Our target is a DUF4398 domain-containing protein from a Pseudobdellovibrionaceae bacterium.

Target sequence: MFIFIATACETIPPPLESYTLARTAIVYATKVKAARYSPGNWHKAENYFRQAERMFRNKEYEKADKLFKLARDHAEKAENIARLKIQAETGGY

Starting nanobody, numbered sequentially along the chain: QVQLVESGGGSVQAGGSLRLSCAASGKTSSIRALGWFRQAPGKEREGVAALVTSDGTTYYADSVKGRFTVSLDNAKNTVYLQMNSLKPEDTALYYCAAFSFDFGGYLNPDKYAYWGQGTQVTVSA

Here is the predicted structure of the unmutated complex.
């Protein structure tokens, strides 16, 4: 009795969800001027996203996915800090 | 970490020409696109022209196509806007802006994180 083992390797798909979420987070952070209000998190988001773009172009999709998630994390932090600072400038308690 | 300084604004009669300049400094290697935007009194800021630094691709608002030309001098890190056949409706404060990403929307001001101070262009009838 011969058992044939099918060796189907799934390729790692392009990280389109992580890319889209990171891009959206960057756009939201930009709209609240996060580069001004949270420059540290903004520049981390910027740098991680650009690294992710390079990995994506090189088809290093696992690395790109991780970097897009890091970019999203920092962009969301930058947006949150910016919103708090804008609230403090315009309408404090 | 990118600084942008516009120059070349002024007053001109309808049908005239002006050339705007925008000098970029700081981390200019991070710039993926440079855009020109304008804001007339009582109106929202709108995209005028943009240039993608990697391949020189340009984008224009329909209202300026054929009249305005955006160009880049890499040696001087300076982007230009040549404005020909100027009309009174071109009167606005003109801004240079920088975009650090490759995800398009080059005429959308909401995507640009770095801005110049603006230079006034006034076109009299």
């Amino acid at each position: 009795m011969f058992i044939f083992i099918a060796t189907a390797c799934e390729t790692i798909p392009p990280p389109l969800e992580s890319y889209t979420l990171a891009r959206t987070a960057i756009v939201y952070a930009t709209k609240v001027k996060a580069a001004r209000y949270s420059p540290g998190n903004w520049h981390k988001a910027e740098n991680y996203f650009r690294q992710a773009e390079r990995m994506f172009r090189n088809k290093e999709y696992e690395k790109a996915d991780k970097l897009f998630k890091l970019a999203r994390d920092h962009a969301e932090k930058a947006e949150n800090i910016a919103r708090l600072k804008i609230q403090a400038e315009t309408g404090g308690y | 970490q990118v600084q942008l300084v516009e120059s070349g604004g002024g007053s001109v009669q309808a049908g005239g020409s002006l050339r705007l300049s925008c000098a970029a400094s700081g981390k200019t290697s991070s710039i993926r696109a440079l855009g020109w935007f304008r804001q007339a009194p009582g109106k929202e800021r709108e995209g005028v022209a943009a240039l993608v630094t990697s391949d020189g691709t340009t984008y224009y608002a329909d209202s300026v196509k054929g009249r305005f030309t955006v160009s880049l001098d890499n040696a001087k890190n300076t982007v230009y806007l040549q404005m020909n056949s100027l009309k009174p409706e071109d009167t606005a404060l003109y801004y240079c802006a920088a975009f650090s990403f490759d995800f398009g929307g080059y005429l959308n001001p909401d995507k640009y994180a770095y801005w110049g101070q603006g230079t006034q262009v006034t076109v009299s009838a």

Every structure and binding outcome here is computed rather than measured.

We begin in the binder's CDR3, where F101V is a large predicted loss for binding. In the reference, our starting design, F101 nestles against the target's I26, W42, E46 and F49. The mutant has no reliable pose, perhaps because valine is too short to fill that largely hydrophobic patch.

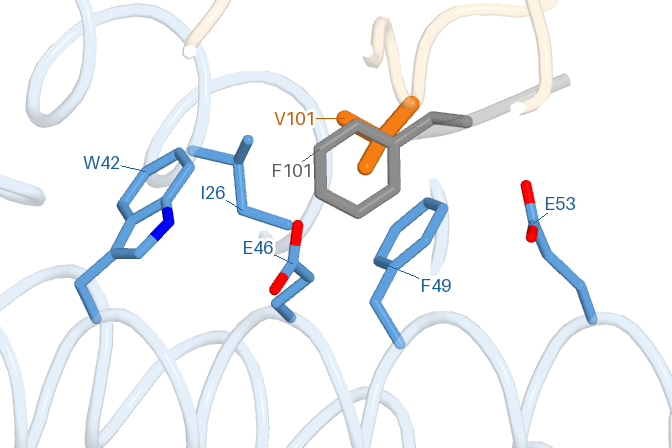
F101V overlaid on the reference pose near target I26, W42, E46 and F49, with the old side chain gray, the new one orange and target residues blue. In every panel, a dashed line is a polar contact in that particular model; the description keeps to bonds found in a majority of the models.

Next comes F103E with K111D, and the computed verdict is strongly detrimental. F103 lies against the target's R23, V27 and F49, and K111 against its V27. No convincing complex forms. Carboxylates probably suit this greasy surface poorly, though either edit could be responsible.

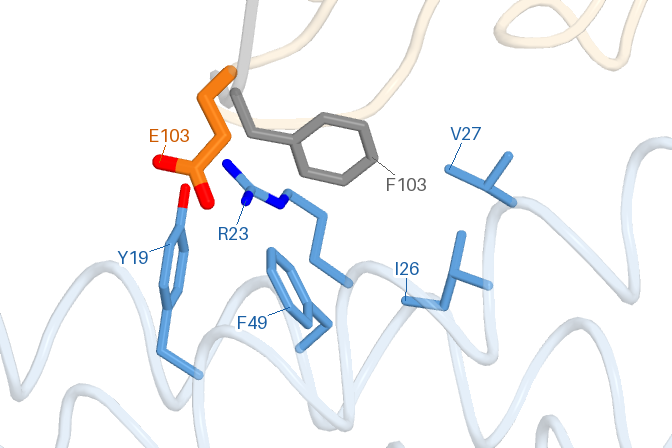
F103E overlaid on the reference pose near target R23, V27 and F49.

For the D102E and Y112I mutant, predicted binding deteriorates sharply. D102 makes a salt bridge to the target's R57 and a backbone hydrogen bond to its E53, while Y112 only grazes its T30. The pose becomes uncertain even though position 102 keeps its charge.

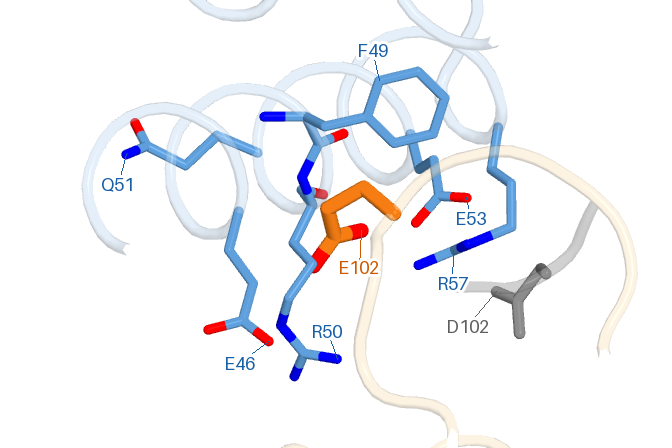
D102E overlaid on the reference pose near target E53 and R57.

With Y112L alone, the modelled interaction suffers badly, again leaving no dependable pose. The tyrosine's faint contact with target T30 doesn't explain this. Its ring may instead support the shape of CDR3.

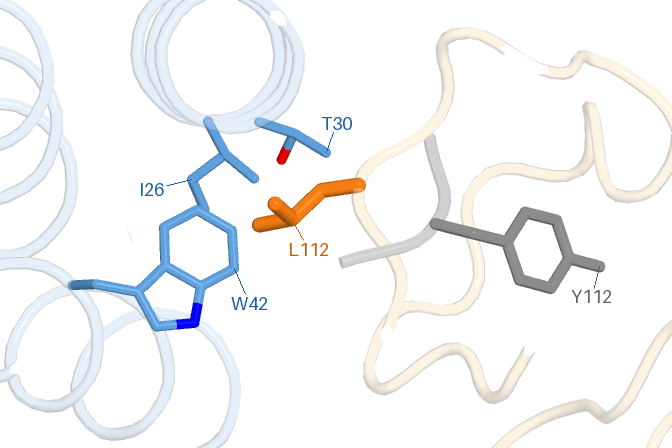
Y112L overlaid on the reference pose near target I26, T30 and W42.

F101L with F103L is a heavy predicted loss. These edits remove both rings that rest on the target's F49, and the complex cannot be placed with confidence. Leucine is hydrophobic but smaller and not flat, so shape may matter at one or both positions.

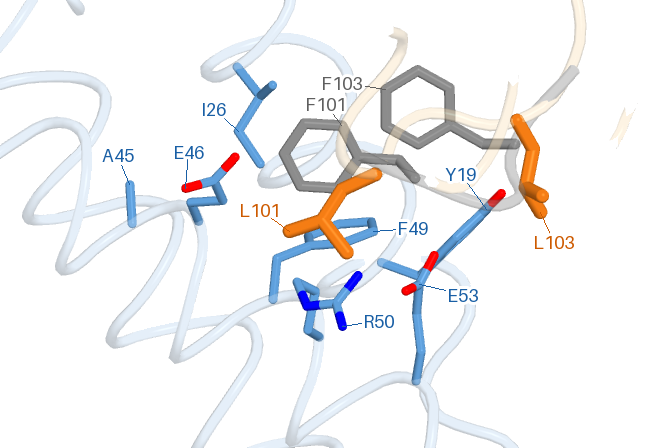
F101L and F103L overlaid on the reference pose near target I26, E46 and F49.

Now take S29E in CDR1 with Y114Q in CDR3: the prediction is strongly unfavorable, with no settled pose. S29 merely brushes the target's R50, whereas Y114 hydrogen-bonds to its W42 and E46. Glutamine can hydrogen-bond too, but may lack the reach and rigidity.

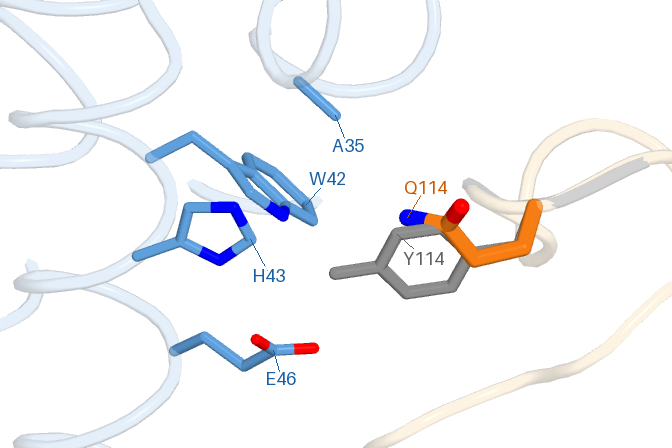
Y114Q overlaid on the reference pose near target W42 and E46.

For A113R with Y114T, computed binding falls steeply, and no trustworthy pose emerges. A113 sits against the target's W42, where arginine could be too bulky, and threonine is probably too short to keep the tyrosine's hydrogen bonds. We cannot separate the two effects.

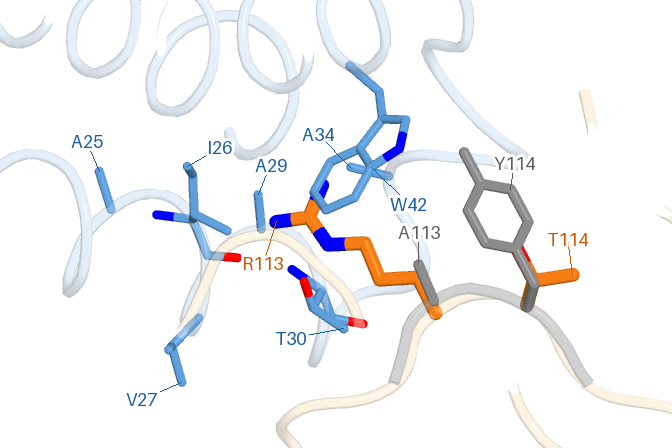
A113R and Y114T overlaid on the reference pose near target T30 and W42.

With F99Q and D110E, both in CDR3, the predicted interaction benefits. Neither residue at 99 makes steady contact with the target. D110 already touches the target's K31, and the longer glutamate adds a salt bridge to it. Meanwhile, F101 trades target W42 for R50, and D102 no longer sits close to the like-charged target E53. The bridge is a plausible contributor, but the edits came together. This mutant becomes the reference.

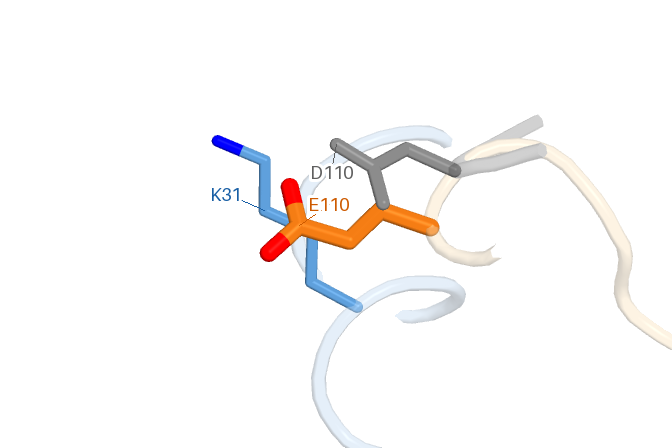
D110E beside target K31.

F103W with Y112K is a large loss for modelled binding. In the new reference, F103 contacts the target's R23, I26, V27 and F49, and its backbone hydrogen-bonds to R23. The mutant finds no reliable pose. Tryptophan may be too big, but replacing Y112 was already costly by itself.

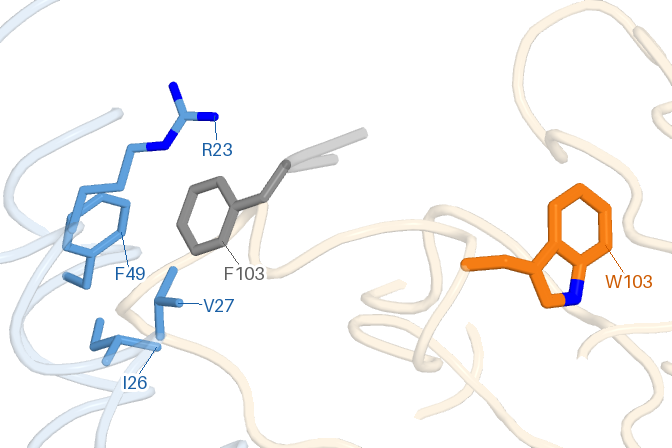
F103W overlaid on the reference pose near target R23, I26, V27 and F49.

We turn to S30T in CDR1 with F103I, and the computed verdict is detrimental. T30 of the binder draws closer to the target's R50, making a backbone hydrogen bond. I103 keeps target R23 and V27 and reaches target T30, but loses I26, F49 and the hydrogen bond to R23. Branching next to the backbone may fit poorly here.

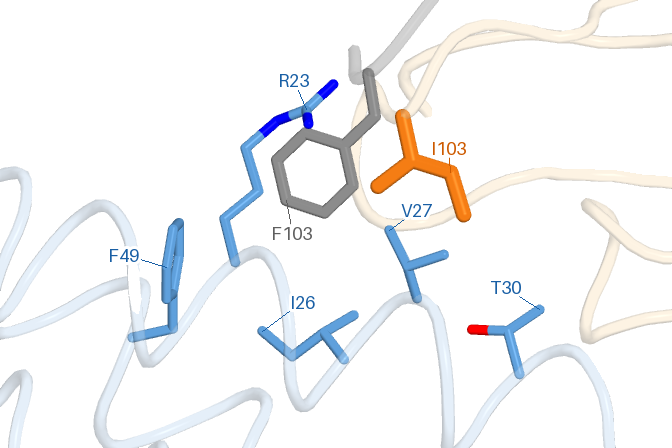
F103I among target R23, I26, V27, T30 and F49.

For F103L with K111L, predicted binding improves. L103 gives up packing against the target's R23 and F49, yet retains I26, V27 and the backbone hydrogen bond to R23. K111 only skimmed target T30, and leucine lightly meets V27, T30 and K31. Removing a positive charge near the target's K31 may help. F101 also returns from target R50 to W42. We carry both edits into the reference.

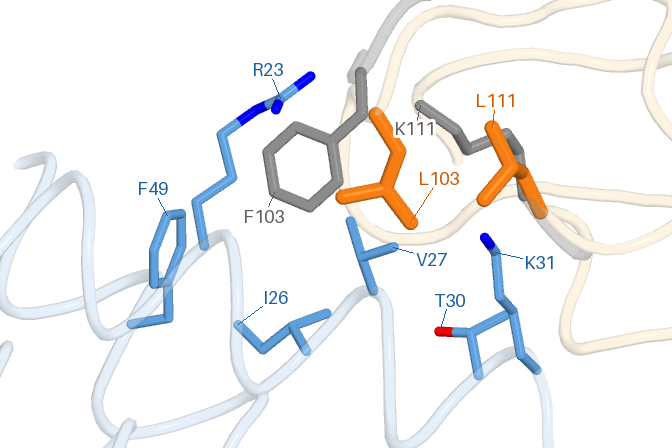
F103L and K111L near target R23, I26, V27, T30 and K31.

With V52I in CDR2 and the reversal L103F, the modelled interaction suffers. Position 52 has no lasting target contact either way, while F103 recovers its packing against target R23 and F49. So more contact need not mean a better design, although V52I could be acting indirectly.

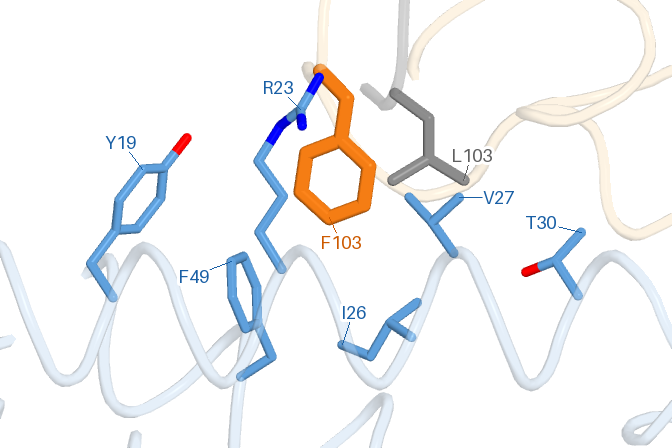
L103F near target R23, I26, V27 and F49.

R32L in CDR1 with L103R is a severe predicted loss, with no credible pose. Removing R32 should ease repulsion from the target's R50. However, R103 would bring a charge to the target's hydrophobic I26 and V27, beside its positive R23, which may be the larger problem.

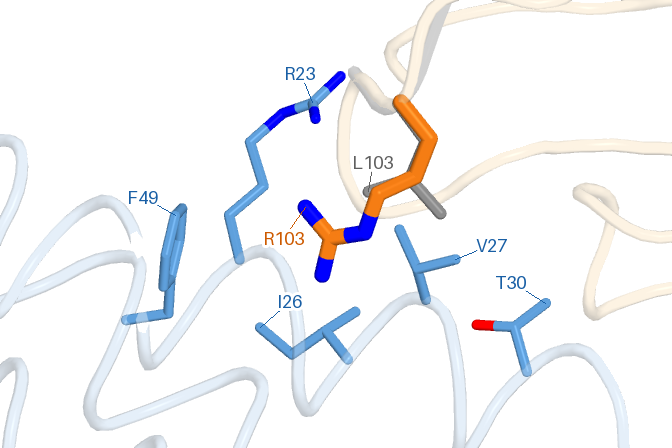
L103R overlaid on the reference pose near target R23, I26 and V27.

We revisit Y112L on the current reference, and the prediction is unfavorable. This time the pose holds, and leucine grazes target T30 just as tyrosine does. Again the contacts offer no explanation, which fits a role within the loop.

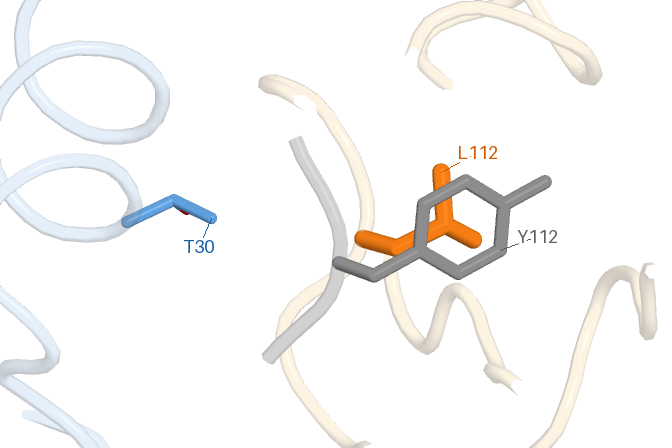
Y112L beside target T30.

For E110D with L111E, expected binding deteriorates greatly, and the pose becomes unreliable. In the reference, both residues only lightly touch the target's T30 and K31. Aspartate shortens the reach toward K31, and E111 puts a charge near target V27, as the earlier K111D did. Either could contribute.

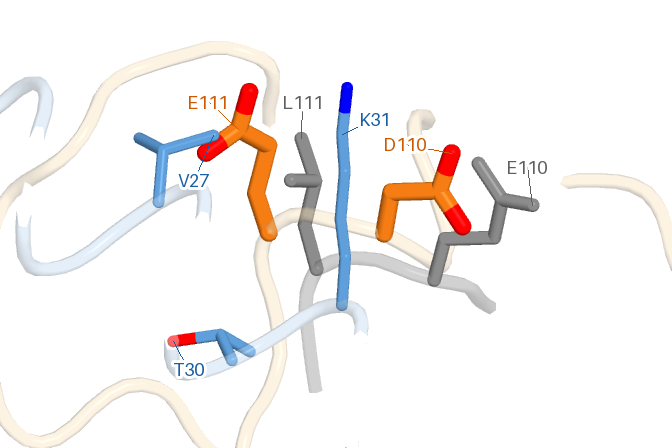
E110D and L111E overlaid on the reference pose near target V27, T30 and K31.

With S30I in CDR1, the predicted interaction benefits. Serine only brushes the target's R50, while isoleucine lightly touches both R50 and E46. It may cover the nonpolar stems of those side chains, though such faint contacts are a thin explanation. We keep this edit.

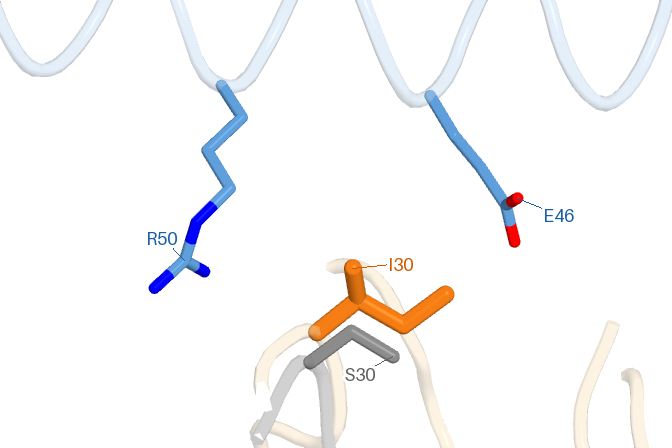
S30I near target E46 and R50.

That mutant is the best design overall. It carries S30I, F99Q, F103L, D110E and K111L, has a confidently modelled interface, and is predicted to bind far better than the start.

Final sequence: QVQLVESGGGSVQAGGSLRLSCAASGKTSIIRALGWFRQAPGKEREGVAALVTSDGTTYYADSVKGRFTVSLDNAKNTVYLQMNSLKPEDTALYYCAAQSFDLGGYLNPELYAYWGQGTQVTVSA

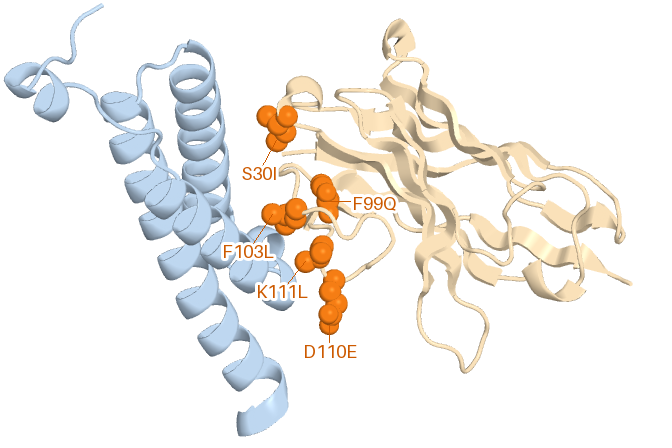
The final complex, with the target pale blue, the binder pale orange and side chains that differ from the start as orange spheres.

So what does this target want? The predictions favor a hydrophobic CDR3 laid against its helices. Keep phenylalanine at binder position 101, against target I26, W42, A45, E46 and F49. At 103, leucine appears in the best design, covering target I26 and V27 while its backbone hydrogen-bonds to R23. Polar contacts come from the binder's S100 to target E46, Y114 to W42 and E46, and K27 to N47, while the small A113 rests against W42.

At the edges, the predictions favor isoleucine at binder position 30 and tyrosine at 112, despite their sparse contacts. Q99, E110 and L111 are also worth keeping, although each arrived with another edit. Avoid valine at 101 and leucine at 112, and be wary of charge at 103, acidic residues at 111 and replacements for Y114, all of which appeared only in paired edits with much weaker predicted binding.